# Side-chain replacements in a minibinder against ArgC

The target was ArgC from *Acrasis kona*.

Target sequence: MLKLITVALLLLHSHLITADYIDLLLEKELLYNTQGESMENSISYRLTNESIYLTSYDISNVNPSINIVSASLYITSQDIEEMKREGATEEESLTAQDSTISILLSAPFERSMSLTKISSGLSFISQHVIRKGETIAVDITDSIIYLQRSNSQDISLGFRIVGTTMTSFASRDYDARSSYIQIKCLNV

Starting binder sequence: STSRAISQLFRLARQVGYDDYGFDLRPYEELLREDGSPAVQKAVARFLRIVANNPRITAEKKRKFLSSNKEVIEELRNSKNPEIRELIEKIERQ

Predicted starting complex, target first:
């Protein structure tokens, strides 16, 4: 009798526990070069060691009552065919397939900000290898929980190249495979 | 909920241009039919911008999108949001 009740409770418990997902969509993006010039509203953004790619996501619907299990940033690098279709030169298309990128937590950013102010607002999260055409998932759980507890309206993330390679990201207005955040939570 | 429905619409948008599944809006008719909150209107506009602008979406795929979703498209053509109206017109011209 006790074993049957225990099994029944475990089965009932498994049916009551569900994971839900919240997607945070890319709301703002900016490519900023080392000369202080910025680009927005482009078809794509080519990240080199001479630029910083900045993204922002609306987190206001992730209130403190939501129990966050994990959060991942999904990043997709364009493949060579996509880059060529969008005007990349043959030389640009022949760079190494793998790039090492640093993922940074960014203070809120605006196009008018100086390079110095942008740079002073960046904090390292992690470093990853991404192959052209690949989608990777970056664990940003701690950053999301911090911002949730602060009741923040958005999260901003920066991307830098480590080394001399290049990778390209599709614009949010052209392809939904632009970067996004997925939050796994309970009882949403 | 509205947040979950918005996420599902963008999951659908991630498939647009790669297969035909992304062109069926019938599961989202309730969400799209209301003159919704600013968040819903923004999500719909972003979806339509992708349909209008993605280079993988040919004129033939746009015609299929329009023909498969006639009732929803008519409602969007009359949306109170001018960006949504403009995007529908852009898709129809191509």
């Amino acid at each position: 009798m006790l074993k049957l009740i225990t099994v029944a409770l475990l089965l009932l418990h498994s049916h009551l526990i569900t994971a839900d997902y919240i997607d945070l969509l890319l709301e703002k993006e900016l490519l900023y070069n080392t000369q202080g010039e910025s680009m927005e509203n482009s078809i794509s953004y080519r990240l080199t060691n001479e630029s910083i790619y900045l993204t922002s996501y609306d987190i206001s619907n992730v209130n403190p009552s939501i129990n966050i299990v994990s959060a991942s940033l999904y990043i997709t690098s364009q493949d060579i065919e996509e880059m060529k279709r969008e005007g990349a030169t043959e030389e640009e298309s022949l760079t190494a397939q793998d790039s090492t990128i640093s993922i940074l937590l960014s203070a809120p950013f605006e196009r008018s900000m100086s390079l110095t102010k942008i740079s002073s607002g960046l904090s390292f999260i992690s470093q990853h290898v991404i192959r052209k055409g690949e989608t990777i998932a970056v664990d940003i759980t701690d950053s999301i929980i911090y911002l949730q507890r602060s009741n923040s309206q958005d999260i901003s993330l920066g991307f830098r190249i480590v080394g001399t390679t290049m990778t390209s990201f599709a614009s949010r207005d052209y392809d939904a495979r632009s970067s996004y955040i997925q939050i796994k939570c309970l009882n949403v | 909920s509205t947040s979950r429905a918005i996420s599902q619409l963008f999951r659908l948008a991630r498939q647009v241009g790669y297969d035909d599944y992304g062109f069926d809006l019938r599961p989202y008719e309730e969400l799209l039919r209301e003159d919704g909150s600013p968040a819903v209107q923004k999500a719909v506009a972003r979806f339509l911008r992708i349909v209008a602008n993605n280079p993988r979406i040919t004129a033939e795929k746009k015609r299929k999108f329009l023909s498969s979703n006639k009732e929803v498209i008519e409602e969007l053509r009359n949306s109170k949001n001018p960006e949504i109206r403009e995007l529908i017109e852009k898709i129809e011209r191509q």

All structures and binding outcomes described here were computed rather than measured.

## Arg4Gln and Lys42Phe

What Arg4Gln and Lys42Phe produced was weaker predicted binding than the starting design, which remained the baseline. Binder Arg4, in helix 1, had formed a salt bridge with target Asp20, and binder Lys42, in helix 3, another with target Glu27. The variant could not be placed reliably on ArgC. Losing both charge pairs was a plausible cause, though their contributions could not be separated.

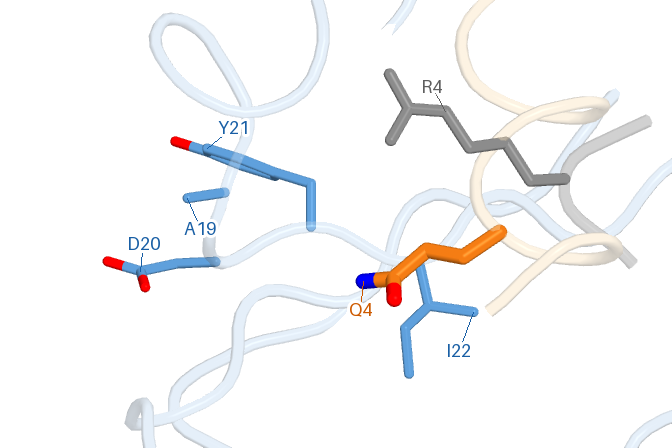
Arg4Gln beside target Asp20, Tyr21 and Ile22, with the old side chain gray, the new one orange and target residues blue. Only one of the repeated predictions is pictured each time, with dashes for its possible hydrogen bonds; the text counts only contacts that most of the models share.

## Arg14Met, Arg46Thr and Ile50Leu

When Arg14Met, Arg46Thr and Ile50Leu were introduced into the baseline, predicted binding was weakened. In helix 1, Arg14 had rested against target Ala176 and Tyr180. In helix 3, Arg46 had touched target Leu25 and hydrogen-bonded to Ser178 and the Leu26 backbone, while Ile50 had met target Asp175 and Ala176. No dependable binding arrangement emerged to show which change mattered, and none was kept.

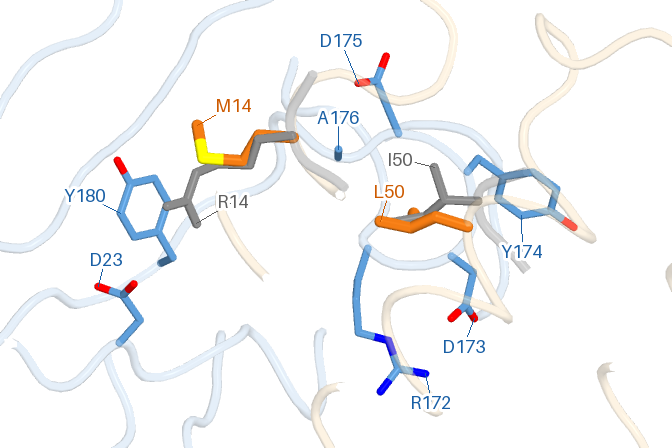
Ile50Leu and Arg14Met with target Asp23, Arg172 through Ala176, and Tyr180.

## Ser7Ala and Arg49Glu

On introducing Ser7Ala and Arg49Glu, we saw much looser predicted binding, and the baseline stood. Ser7, in helix 1, had hydrogen-bonded to the backbone of target Asp23, and Arg49, in helix 3, had formed a salt bridge with target Asp173. Alanine lacks a hydroxyl, and glutamate would tend to repel aspartate. Either could have hurt, but the variant's placement was too uncertain to tell.

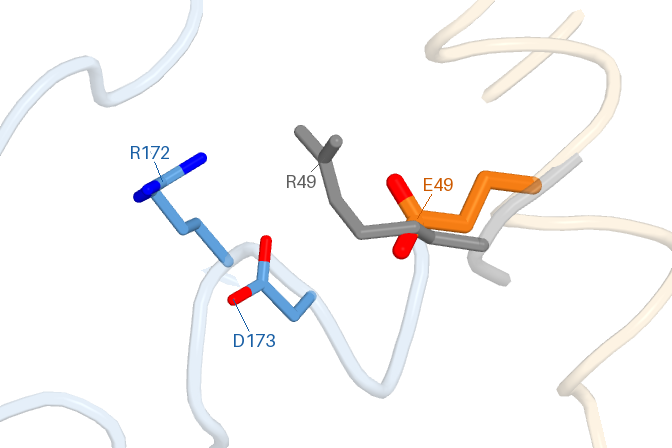
Arg49Glu beside target Arg172 and Asp173.

## Ser3Leu, Phe10Asn and Ala59Glu

Ser3Leu, Phe10Asn and Ala59Glu yielded a binder predicted to grip the target more firmly than the baseline. In helix 1, Ser3 had only grazed target Ile22 and Asn61, whereas the larger, nonpolar leucine packed against both and reached Val62 and Val188. Binder Asn10 kept phenylalanine's contact with target Leu25 and added packing against Asp23 and a hydrogen bond to its backbone. Position 59, in helix 4, made no lasting contact in either form.

The binder also shifted, and its Ser7 gained a hydrogen bond to the backbone of target Tyr21. The helix 1 replacements seemed the likelier contributors, although none was isolated. All three entered the baseline.

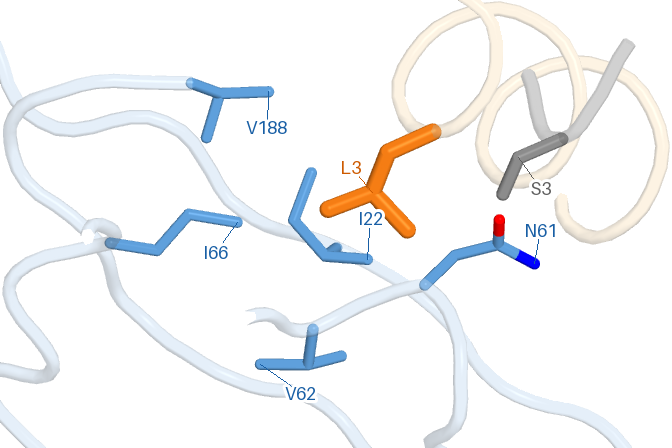
Ser3Leu among target Ile22, Asn61, Val62, Ile66 and Val188.

## Ala13Thr

What Ala13Thr produced was tighter predicted binding, and it was carried forward. Ala13, in helix 1, had scarcely reached target Leu25 and Ala176. Threonine packed against Leu25, suggesting that its extra bulk filled a small gap. Elsewhere, binder Arg46 gained a hydrogen bond to the backbone of target Arg172, while binder Arg4 lost its hold on target Val188.

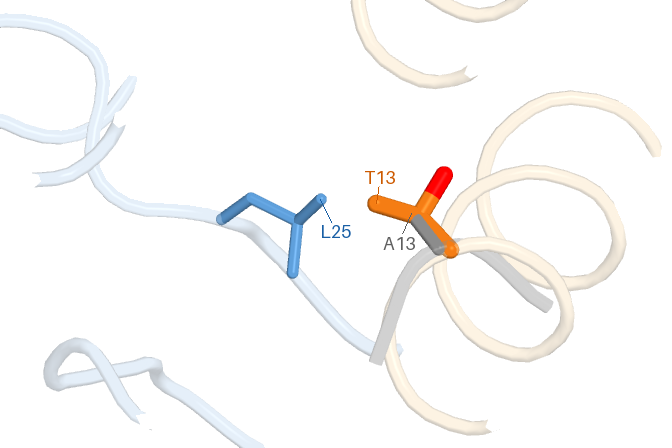
Ala13Thr next to target Leu25.

## Arg14Tyr

When Arg14Tyr was introduced, predicted binding was greatly weakened, and the replacement was dropped. Binder Arg14 had lain against target Leu25 and Tyr180. With tyrosine, no trustworthy complex was obtained. A rigid ring may have been unable to fit where arginine's flexible chain had.

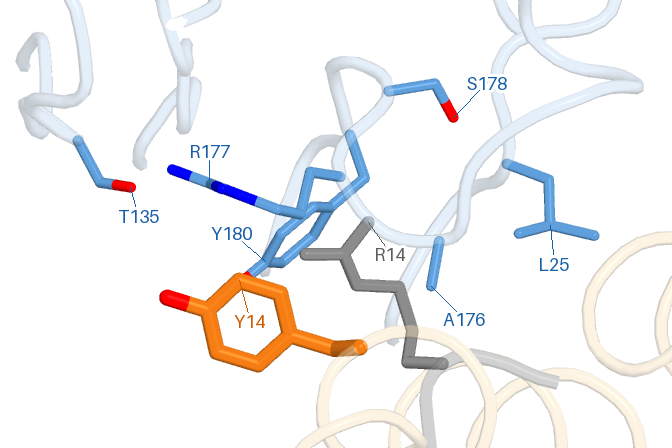
Arg14Tyr with target Leu25, Ala176, Arg177 and Tyr180.

## Asn78Lys

With Asn78Lys, we saw looser predicted binding, so the baseline was unchanged. Neither side chain at this helix 5 position made steady contact with ArgC. Binder Arg46 lost its hydrogen bond to the backbone of target Arg172, and binder Asn53 gained one to that of target Asp173. The contacts did not clearly explain the result.

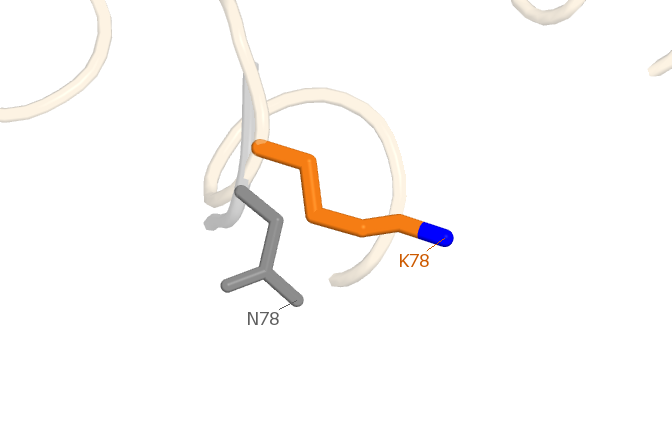
Asn78Lys, with the old binder overlaid on the new pose and no target residue near enough to draw.

## Pro38Ser, Ala39Gln and Arg56Asp

Pro38Ser, Ala39Gln and Arg56Asp yielded a binder expected to grip less firmly than the baseline. In helix 3, position 38 stayed out of contact, and Gln39 only brushed target Asp58 and Asn61. Binder loop residue Arg56 had sat near target Arg85 and Arg177. Aspartate removed that meeting of like charges but found no steady partner. The bond from binder Arg46 to the target Arg172 backbone was again lost. The cause of the decline remained unclear, and the variant was set aside.

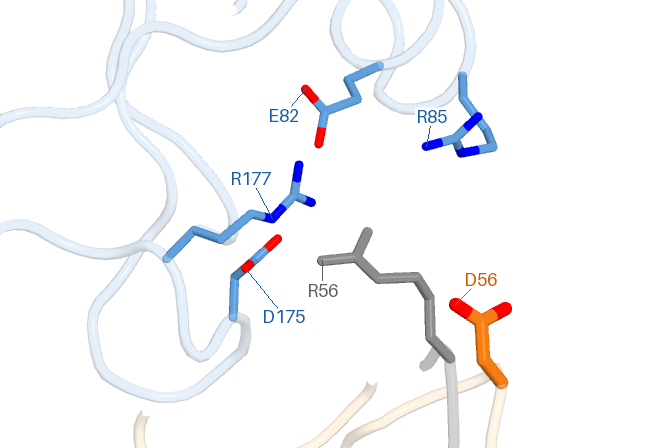
Arg56Asp with target Glu82, Arg85, Asp175 and Arg177.

## Arg14Leu and Arg46Gln

What Arg14Leu and Arg46Gln produced was much tighter predicted binding, and the variant became the baseline. Leu14 retained arginine's packing against target Leu25 and Tyr180, extended it to Asp23, Ala176 and Arg177, and hydrogen-bonded to Arg177 through its own backbone. Gln46 gave up contacts with target Leu25 and Leu26 but hydrogen-bonded to both the backbone and side chain of target Arg172. Binder Tyr18 also gained a hydrogen bond to target Asp175.

Leucine appeared to fill a pocket, while glutamine offered a neutral partner to a positive target residue. The credit belonged to the pair, since neither was introduced alone.

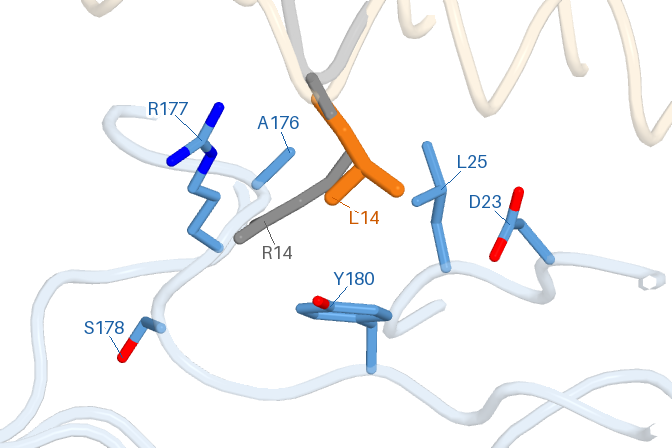
Arg14Leu among target Asp23, Leu25, Ala176, Arg177 and Tyr180.

## Leu14Val

When Leu14Val was introduced, modelled binding was sharply weakened, so leucine stayed. Of leucine's target partners, valine kept only Tyr180, and binder Leu3 and Ser7 lost contacts along the same helix. Valine, shorter by a carbon, probably could not reach far enough into the pocket.

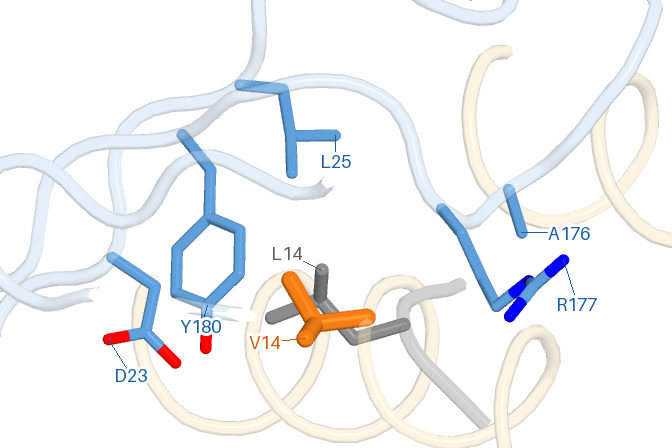
Leu14Val with target Asp23, Leu25, Ala176, Arg177 and Tyr180.

## Lys42Asp

On introducing Lys42Asp, we saw far looser predicted binding. Binder Lys42 had formed salt bridges with target Glu27 and Asp58, whereas aspartate made no stable contact. A short, negative side chain was presumably ill suited to this acidic patch, and lysine was retained.

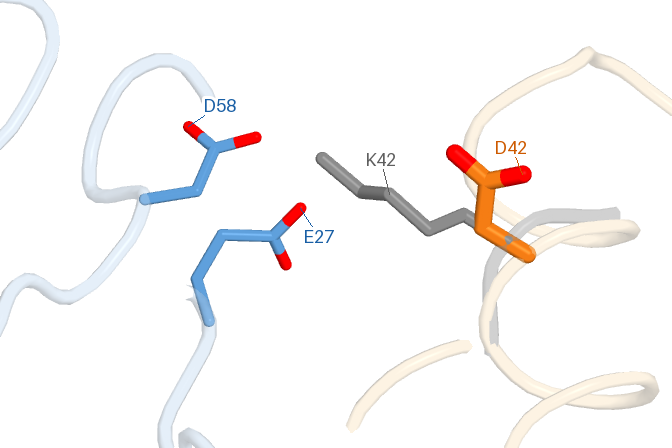
Lys42Asp near target Glu27 and Asp58.

## Tyr18Trp, Lys42Tyr and Pro55Asp

Tyr18Trp, Lys42Tyr and Pro55Asp yielded a binder predicted to grip far less firmly, and none was adopted. Binder loop residue Tyr18 had hydrogen-bonded to target Asp175 and leaned on Arg177, while Pro55, also in a loop, had only skimmed target Tyr174. The variant had no reliable placement. Removing the Tyr18 hydroxyl and the Lys42 charge could both have contributed.

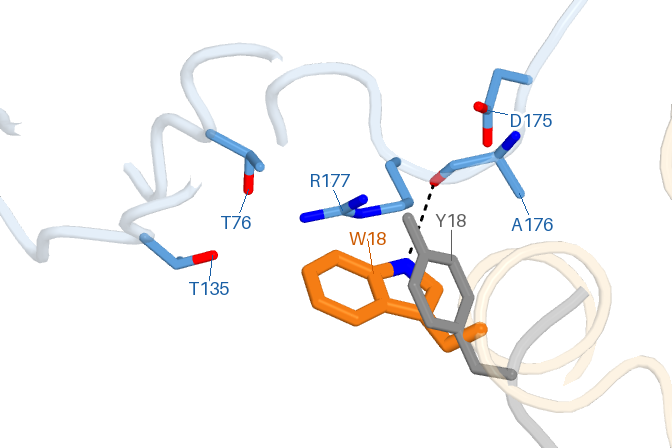
Tyr18Trp with target Thr76, Thr135, Asp175, Ala176 and Arg177.

## Arg49Tyr

What Arg49Tyr produced was weaker computed binding. Tyrosine still packed against target Asp173 and removed a positive charge near target Arg172, but it exchanged the Asp173 salt bridge for a hydrogen bond. Binder Gln46 also lost its bond to the Arg172 backbone. The salt bridge apparently outweighed the nearby repulsion, and arginine stayed.

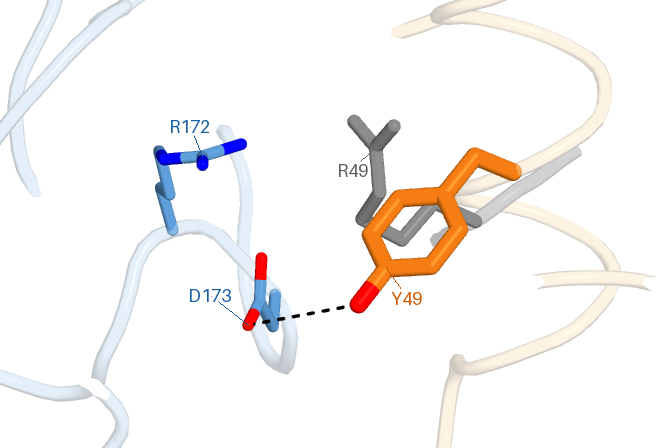
Arg49Tyr beside target Arg172 and Asp173.

## Leu14Ile

When Leu14Ile was introduced, predicted binding was greatly weakened, leaving the baseline in place. Isoleucine touched target Asp23, Leu25 and Tyr180 but lost Ala176 and Arg177. The binder shifted, and its Leu3 parted from target Asn61 and Val62. Because the two side chains are isomers, shape was the likely cause: isoleucine, like valine, branches next to the backbone, whereas leucine branches farther out.

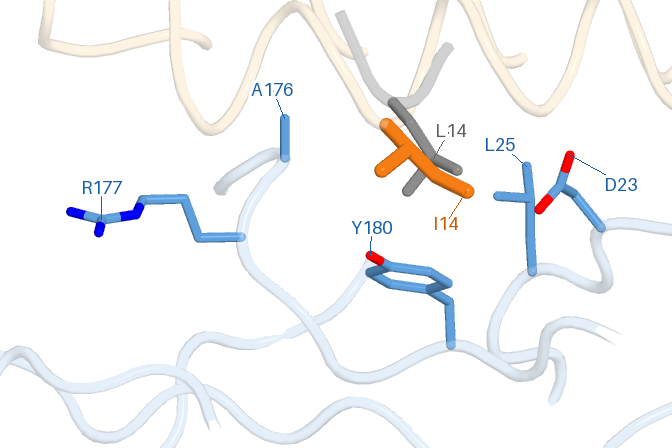
Leu14Ile among target Asp23, Leu25, Ala176, Arg177 and Tyr180.

## Leu3Trp, Ala39Ile and Ile50Pro

With Leu3Trp, Ala39Ile and Ile50Pro, we saw much looser predicted binding, and the variant was discarded. Trp3 kept target Ile22 but traded Asn61 and Val62 for Cys185, while binder Ile39 met target Asn61. Ile50 had covered target Asp173, Tyr174 and Asp175; proline hardly reached Asp173. Proline may also have distorted helix 3, although its effect was not isolated.

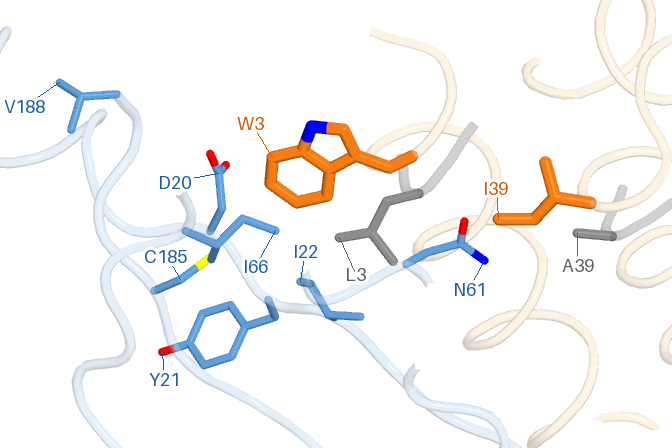
Leu3Trp and Ala39Ile with target Ile22, Asn61, Cys185 and Val188.

## Ala5Arg and Ile6Ala

Ala5Arg and Ile6Ala yielded a binder expected to grip much less firmly, and neither was kept. In helix 1, position 5 never steadily touched ArgC, and Ile6 had made only a glancing contact with target Asn61, which alanine lost. These contacts explained little. Binder Leu3, Arg11 and Leu14 all lost interactions, however, so the seating of the helix may have changed.

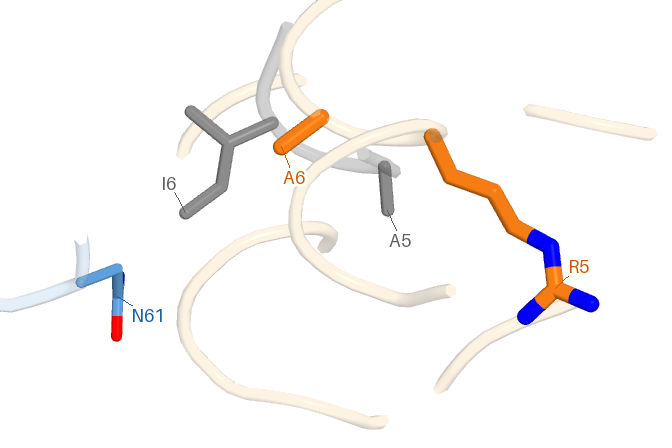
Ile6Ala and Ala5Arg with target Asn61.

## The resulting design

The best design carried Ser3Leu, Phe10Asn, Ala13Thr, Arg14Leu, Arg46Gln and Ala59Glu. It was predicted to bind far better than the starting design, with a confidently modelled interface.

Final binder sequence: STLRAISQLNRLTLQVGYDDYGFDLRPYEELLREDGSPAVQKAVAQFLRIVANNPRITEEKKRKFLSSNKEVIEELRNSKNPEIRELIEKIERQ

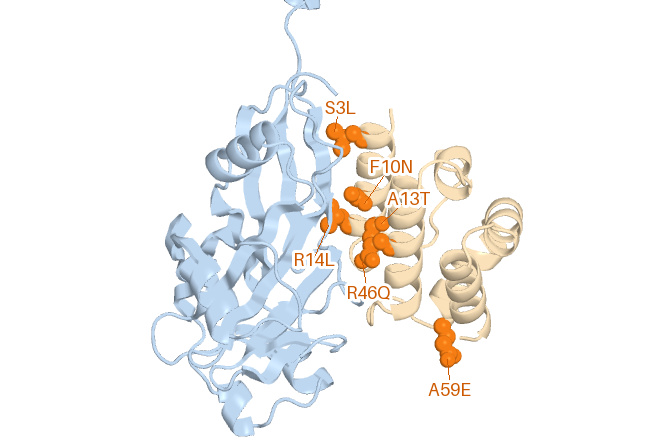
The whole final complex, with the target pale blue, the binder pale orange and side chains that differ from the start as orange spheres.

## What the predictions favored against ArgC

Along binder helix 1, the predictions most clearly favored leucine at position 14, set among target Leu25, Ala176, Arg177 and Tyr180. Threonine at 13 added packing against target Leu25. With less direct support, they favored an aliphatic side chain at 3, a positive one at 4 facing target Asp20, and small polar ones at 7 and 10 to bond with the target backbone around Tyr21 and Asp23.

Along helix 3, they favored positive charges at 42, facing target Glu27 and Asp58, and at 49, facing target Asp173. Neutral, polar Gln46, hydrophobic Ile50 and the binder's loop residue Tyr18 engaged the target loop from Arg172 to Arg177, though these positions were varied only in combinations.

The predictions disfavored valine, isoleucine or tyrosine at 14, an acid at 42 and loss of the charge at 49. Proline at 50 and changes at 5 and 6 were also suspect, so even positions with little target contact could not be assumed free to vary.